Client: The target is the DUF1858 domain-containing protein from Stappiaceae, with this sequence: MVTILRGPVCAETILDGMMETYKETIPVFIRRKMRCIGCPIAHLHDVREACEEHHVPLEEFLSDVNRAILGARGKMP
The starting binder, a 70-residue minibinder, is: SNSPSEYLKKLLKLLKLIVEMAEEIEPEDIKWAADQMLESAKEYTDDKEFIEELKKKMQKVIDEFEEKKS

Structure prediction before any mutation:
Amino acid sequence: MVTILRGPVCAETILDGMMETYKETIPVFIRRKMRCIGCPIAHLHDVREACEEHHVPLEEFLSDVNRAILGARGKMP
Amino acid sequence: SNSPSEYLKKLLKLLKLIVEMAEEIEPEDIKWAADQMLESAKEYTDDKEFIEELKKKMQKVIDEFEEKKS
Repeated sequence: MVTILRGPVCAETILDGMMETYKETIPVFIRRKMRCIGCPIAHLHDVREACEEHHVPLEEFLSDVNRAILGARGKMP
Repeated sequence: SNSPSEYLKKLLKLLKLIVEMAEEIEPEDIKWAADQMLESAKEYTDDKEFIEELKKKMQKVIDEFEEKKS
């Protein structure tokens, strides 16, 4: 089963809620050196905007964060 | 509220989350993330007392985490 579009995070997910709810997403930001991690004002943006700002491919980022969430919570079939 | 103290609280909360995920993060990358928080705060305000308070509180969070792990 491919989980690309079935994870809890999508392009419209707001960053601050995502990081609080799914702390497993934080290492993905840091590994990709996304500077928005350090700015609470930037956390009012969504995933699409963050990826565009940092030139990170949206679909790859979504797969990474959702894989991190689902893997950590045992929800991968 | 949009006060400087609310900004400080948000940064410290985020730092605690980063420390909770420390086993998934290289130690040098934790420092990188803390540096980004400091740079962001300097863009938010030029109040030197606020920046020094932020540095002290951030270090305290990191120290408390390291003490609990040892």
Nothing here has been measured in a lab: the structures are modelled, and each effect is called from how a structure prediction model scores the interface. Round one makes four edits to the starting design: L17M, E20H and A33S on its helices, and I25L in the loop between them. Is that variant likely to gain or lose affinity for the target?

Consultant: Likely to lose affinity, by the prediction. M17 and L25 keep their predecessors' greasy contacts, with M17 also reaching the target's E20. But the binder's E20 had a salt bridge with the target's K23, and H20 makes no steady contact. S33 also loses most of A33's packing on the target's I30. The lost charge pair may matter, but four edits came together, so none can be blamed alone. The starting design stays the current lead.

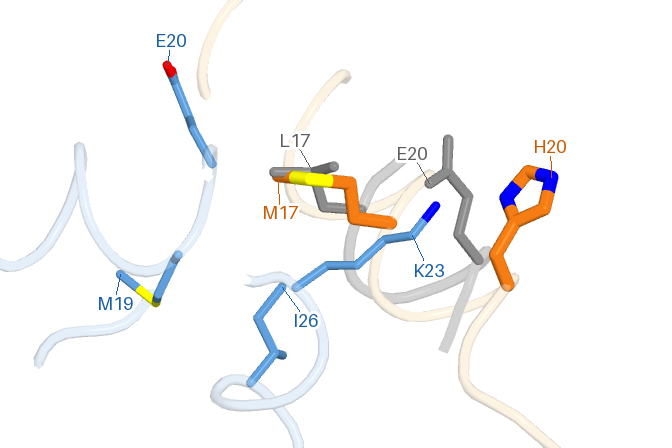
Close-up of L17M and E20H on the binder, old side chains gray and new ones orange, with target residues M19, E20, K23 and I26 in blue. Each close-up shows one of several predicted models, with close polar atoms joined by dashes; only those that persist from model to model count as bonds in the text.

Client: Round two is a single edit in helix 1, M21W. Does it undermine what the current lead already does well against the target?

Consultant: Yes, badly, according to the model. M21 lies across the target's K23, E24 and P27, while W21 keeps only K23. Nearby, the binder's E20 loses its salt bridge with K23, E24 comes off P27, and W32 comes off the target's I30. A plausible reading is that the indole is too bulky for this spot. The edit is dropped.

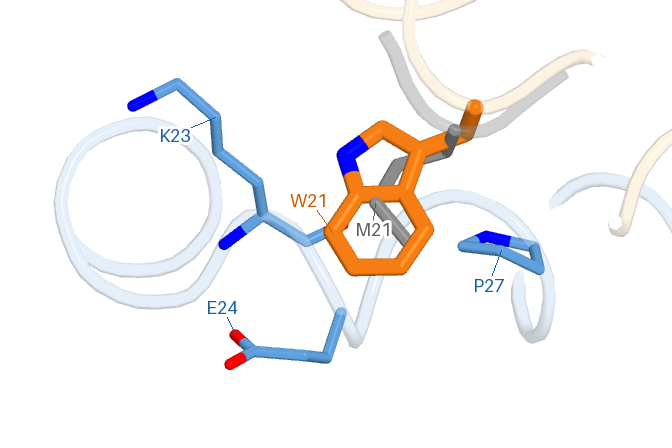
Close-up of M21W on the binder, with target residues K23, E24 and P27.

Client: Round three is I30M, in the binder's helix 2. Does it reduce the binder's affinity for the target?

Consultant: No, affinity is predicted to increase. Neither I30 nor M30 steadily touches the target, so the benefit isn't direct. Elsewhere, the side chains of N2 and Y7 gain hydrogen bonds to the backbone of the target's P40 and G38, and L11 moves from P40 to G38, while K10 lets go of P40. Those shifts accompany the gain without really explaining it. I30M is carried forward.

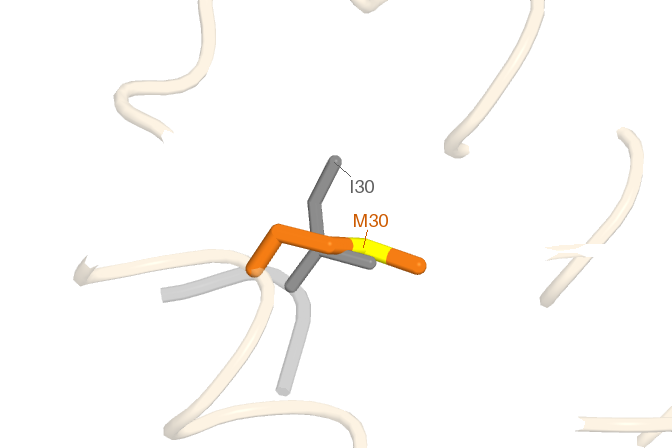
Close-up of I30M on the binder, with no target residue close enough to be drawn.

Client: Round four combines I18Y, M21Q and E24N in helix 1 with Y44M in helix 2. Judge the variant: does binding to the target drop?

Consultant: It drops a long way in the prediction. I18 sat on the target's I30, whereas Y18 shifts to I26 and I37. Q21 keeps K23 and P27 but loses E24. N24 still meets P27, and M44 still meets P40. Swapping greasy M21 for a polar side chain may hurt, though the round can't isolate it. The current lead stands.

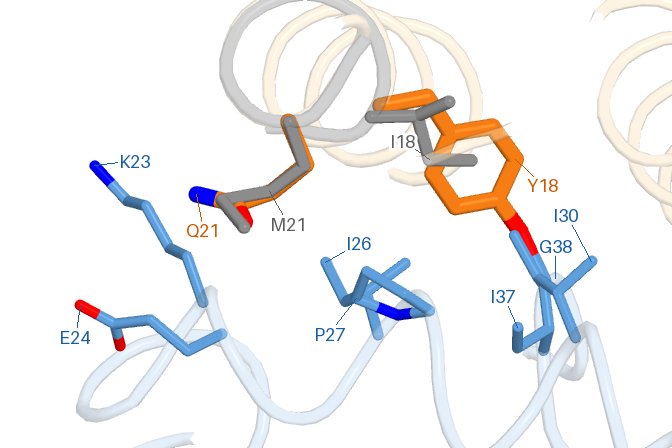
Close-up of I18Y and M21Q on the binder, with target residues K23, E24, I26, P27, I30, I37 and G38.

Client: Round five has M21F and E24P in helix 1, I25V in the loop and S40D in helix 2. Is the binder improved by these edits?

Consultant: It appears not; predicted binding is far worse. In the current lead, M21 covers the target's K23, E24 and P27, E24 and I25 both rest on P27, and S40 has only light contact around R35 to P40. For the variant, the model can't settle on a trustworthy arrangement, so the new contacts can't be read. Proline tends to disrupt helices, which may contribute. All four edits are dropped.

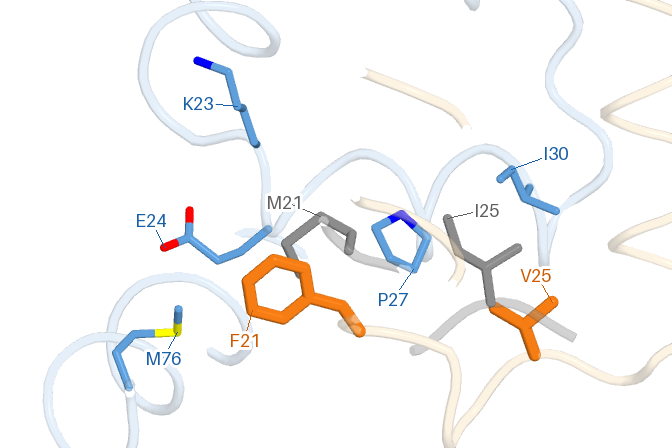
Close-up of M21F and I25V on the binder, with target residues K23, E24, P27, I30 and M76.

Client: Round six is K10N and L11S in helix 1, with A33K and M37Q in helix 2. Is it likely to gain or lose affinity?

Consultant: Likely to lose it, the model suggests. K10 had a salt bridge with the target's D16; N10 rests on P40 instead. L11 packed against G38, but S11 only grazes P40. In exchange, K33 hydrogen-bonds to the backbone of R35 and I37, and Q37 to that of G38. K33 gives up A33's packing on the target's I30, however, and N2 and Y7 lose their hydrogen bonds. The new polar contacts apparently don't repay the lost charge pair and greasy contact. The current lead is unchanged.

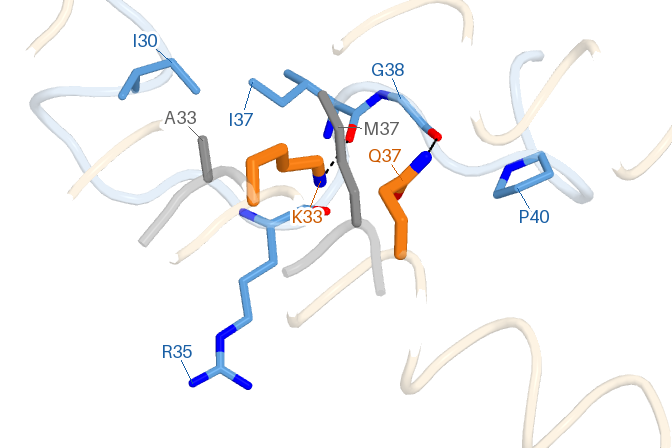
Close-up of A33K and M37Q on the binder, with target residues I30, R35, I37, G38 and P40.

Client: Round seven edits K13R and L17D in helix 1, and Q36N and S40Q in helix 2. Does this undermine what the current lead does well?

Consultant: No, it is predicted to build on it. R13 touches the target's E20 more lightly than K13 did, and D17 keeps L17's contacts with K23 and I26. Q36 packed on R35 and I37; N36 instead hydrogen-bonds to the backbone of I37. S40 made only slight contact, while Q40 hydrogen-bonds to the backbone of R35 and I37 and packs on C39. Polar side chains probably suit the exposed backbone of this target loop, though the gain belongs to the group. All four edits are carried forward.

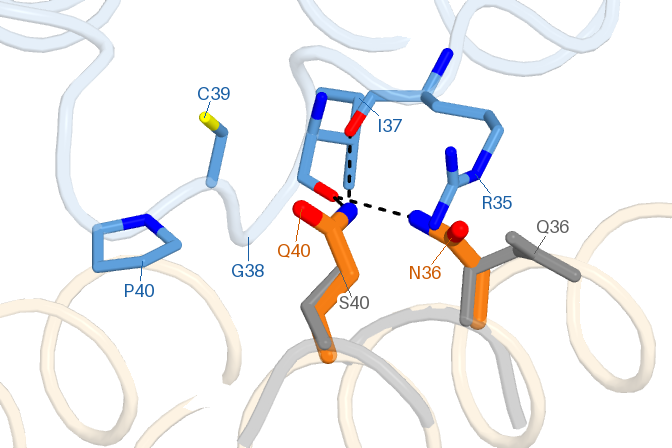
Close-up of Q36N and S40Q on the binder, with target residues R35, I37, G38, C39 and P40.

Client: Round eight is Y44F alone, in helix 2. Does it reduce affinity for the target?

Consultant: No, affinity is expected to hold steady. Both rings pack on the target's P40, so the tyrosine's hydroxyl seems dispensable. With nothing gained, the current lead keeps Y44.

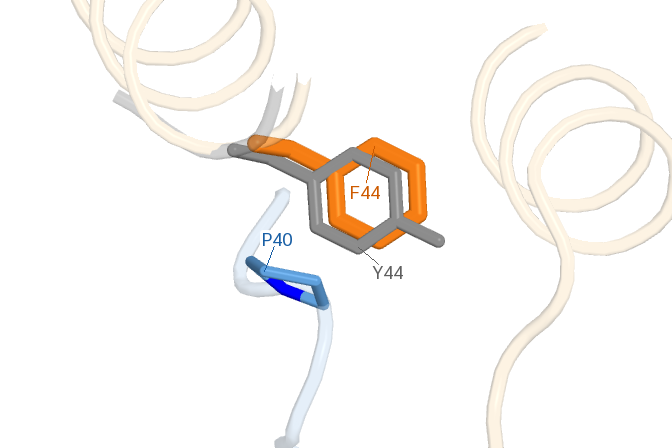
Close-up of Y44F on the binder, with target residue P40.

Client: Round nine brings Y44F back alongside P27F and Q40H in helix 2 and D63K in helix 3. Does predicted binding drop?

Consultant: It climbs. F27 and K63, like the residues they replace, have no steady target contact. H40 keeps a hydrogen bond to the backbone of R35, gives up the one to I37, and adds packing on G38 and P40 to that on C39. N36 also gains contacts with R35. F44 stays on P40, and Y44F alone changed nothing, so the gain probably lies with the other edits; H40's broader contact is one candidate. All four join the current lead.

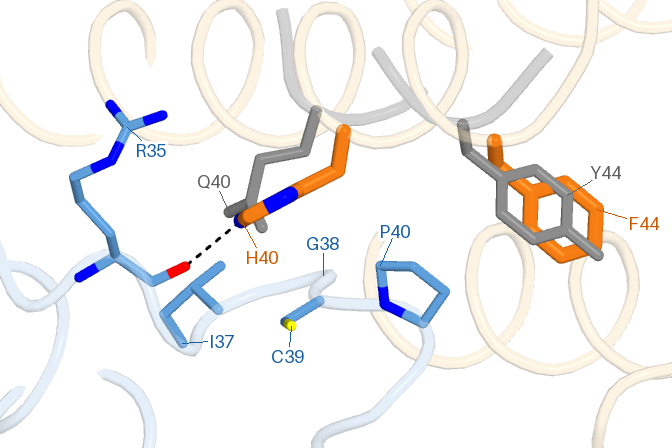
Close-up of Q40H and Y44F on the binder, with target residues R35, I37, G38, C39 and P40.

Client: Round ten is E20D in helix 1, with D29S, N36G and F44K in helix 2. Is the binder improved?

Consultant: It appears not; the model has binding much worse. D20 loses E20's salt bridge with the target's K23, though D17 picks one up. S29 loses D29's salt bridge with K33, and G36, lacking a side chain, loses N36's hydrogen bonds around R35 and I37. K44 still touches P40. Losing several polar contacts at once fits the result, but no single edit can be charged with it. None is kept.

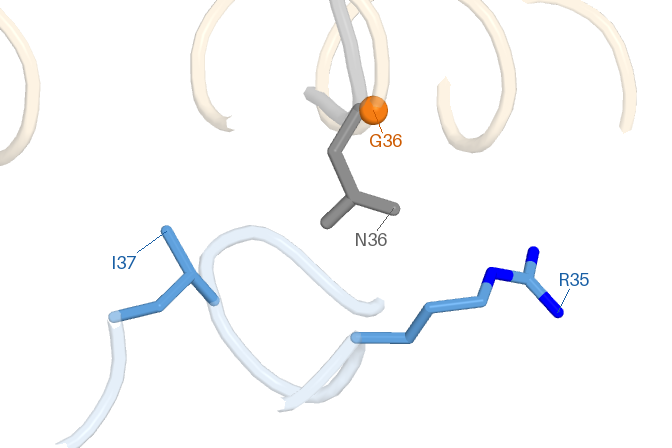
Close-up of N36G on the binder, with target residues R35 and I37.

Client: Round eleven is E24Q, near the end of helix 1. Is it likely to gain or lose affinity?

Consultant: Likely neither; affinity is predicted to hold. Both side chains pack on the target's P27, an uncharged residue, so the negative charge seems unnecessary here. The current lead keeps E24.

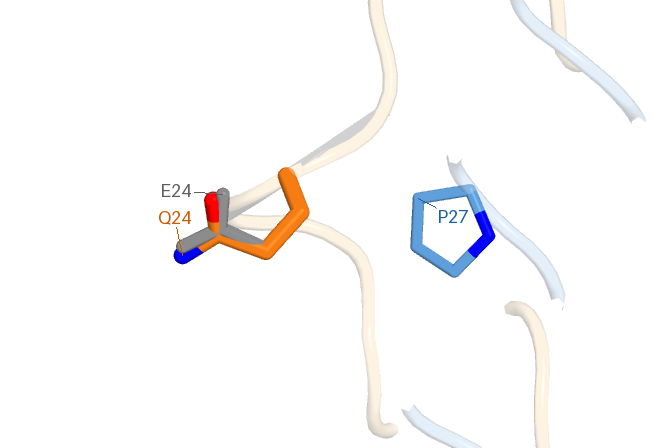
Close-up of E24Q on the binder, with target residue P27.

Client: Round twelve is D17N, in helix 1. Does it undermine what the current lead does well?

Consultant: No, it is expected to keep pace. N17 packs on the target's K23 and I26 just as D17 does, so the contact appears not to depend on the acid's charge. D17 stays.

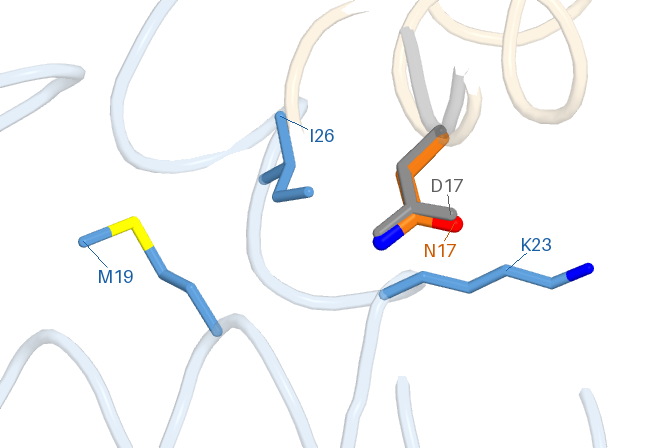
Close-up of D17N on the binder, with target residues M19, K23 and I26.

Client: Round thirteen is F44D, in helix 2. Does it reduce affinity?

Consultant: Yes, and the predicted decrease is large. D44 still touches the target's P40, and otherwise only M21 shifts, from E24 to I26, so the contact list says little. The likely reason is that a small, charged side chain is a poor stand-in for an aromatic ring against proline. F44 stays.

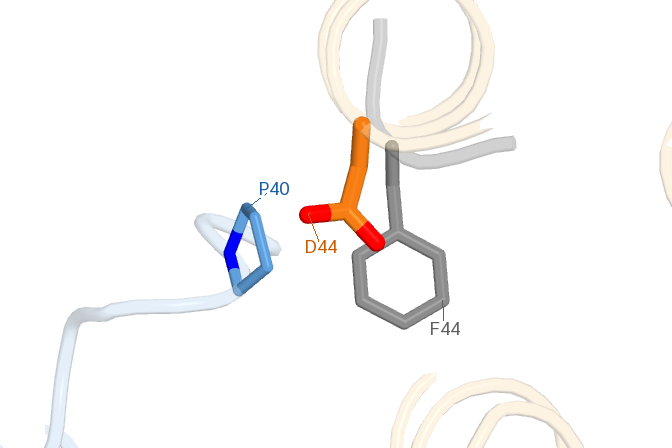
Close-up of F44D on the binder, with target residue P40.

Client: Round fourteen is S1G at the start of the chain, E20K and E24Q in helix 1, and N36L in helix 2. Does binding drop?

Consultant: Yes, it is predicted to drop. K20 loses the salt bridge and sets positive charge near the target's K23, a likely source of repulsion, although D17 now pairs with K23. L36 still packs on R35 but loses N36's hydrogen bonds. G1 gives up only a faint contact, and E24Q was neutral alone. E20K and N36L remain unseparated suspects, and the current lead stands.

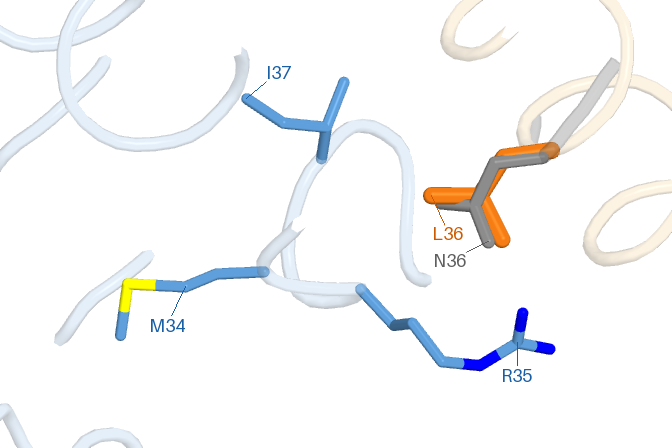
Close-up of N36L on the binder, with target residues M34, R35 and I37.

Client: Round fifteen is R13S, E20D and E24R in helix 1, with A33M in helix 2. Is the binder improved?

Consultant: It appears not; modelled binding worsens. R13 and E20 each held a salt bridge, with the target's E20 and K23 respectively; S13 and D20 hold neither, though D17 again pairs with K23. R24 stays on P27, and M33 adds I37 to A33's contact with I30. That extra greasy contact seemingly doesn't offset the lost charge pairs. The edits are dropped.

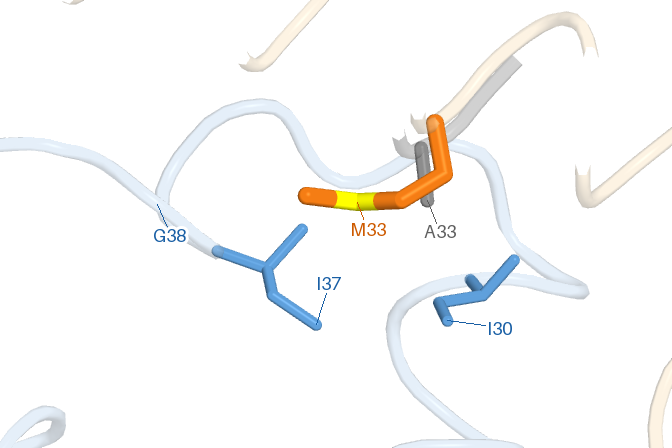
Close-up of A33M on the binder, with target residues I30, I37 and G38.

Client: Round sixteen is Y7I and E24L in helix 1, I25A in the loop and F44A in helix 2. Is it likely to gain or lose affinity?

Consultant: Likely to lose a great deal. Y7 hydrogen-bonds to the backbone of the target's G38 and packs on P40, F44 also covers P40, E24 rests on P27, and I25 touches P27 and I30. The variant's modelled pose is too uncertain to show what replaces these. Losing both aromatic rings near P40 may be part of it. The current lead survives.

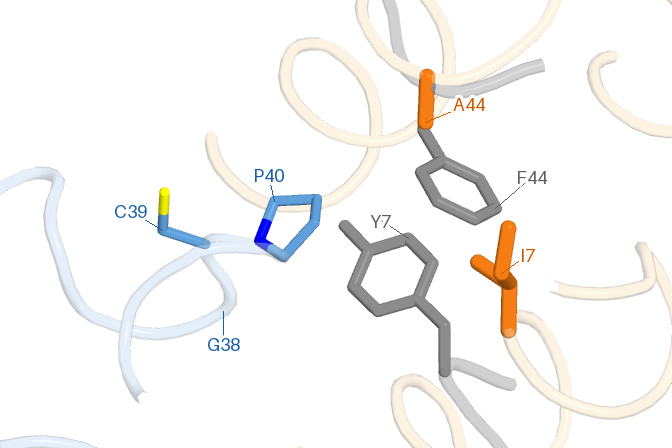
Close-up of Y7I and F44A on the binder, with target residues G38, C39 and P40.

Client: So which design comes out on top?

Consultant: The lead from round nine, predicted to be far better than the start, with a confidently modelled interface: SNSPSEYLKKLLRLLKDIVEMAEEIEFEDMKWAADNMLEHAKEFTDDKEFIEELKKKMQKVIKEFEEKKS

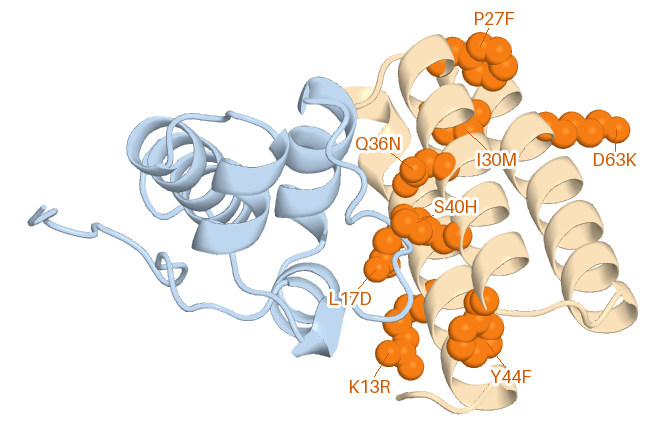
The whole final complex, target pale blue and binder pale orange, with side chains that differ from the start shown as orange spheres.

Client: What does this target want from a binder?

Consultant: The predictions favor a greasy core with matched charges around it. M21 covers K23, E24 and P27, and every replacement tried there came out far worse, though only tryptophan was tested alone. Position 44 wants an aromatic ring on P40: tyrosine and phenylalanine look equivalent, while aspartate alone costs a lot. Y7 supports the same area. At 33, small alanine fits I30; serine, lysine and methionine appeared only in losing groups.

For charge, keep E20 facing K23, K10 facing D16, R13 facing the target's E20, and D29 facing K33. Edits that broke these pairs always came in losing combinations, so their individual weight is uncertain. Facing the loop from R35 to P40, the predictions favor polar side chains that can reach its backbone, such as N36 and H40.

Some positions are forgiving: glutamine matches glutamate at 24, and asparagine matches aspartate at 17. Position 30 is a reminder that a residue without target contact can still matter. What to avoid is bulk at 21, acid at 44, a positive charge at 20 and, more tentatively, proline within helix 1.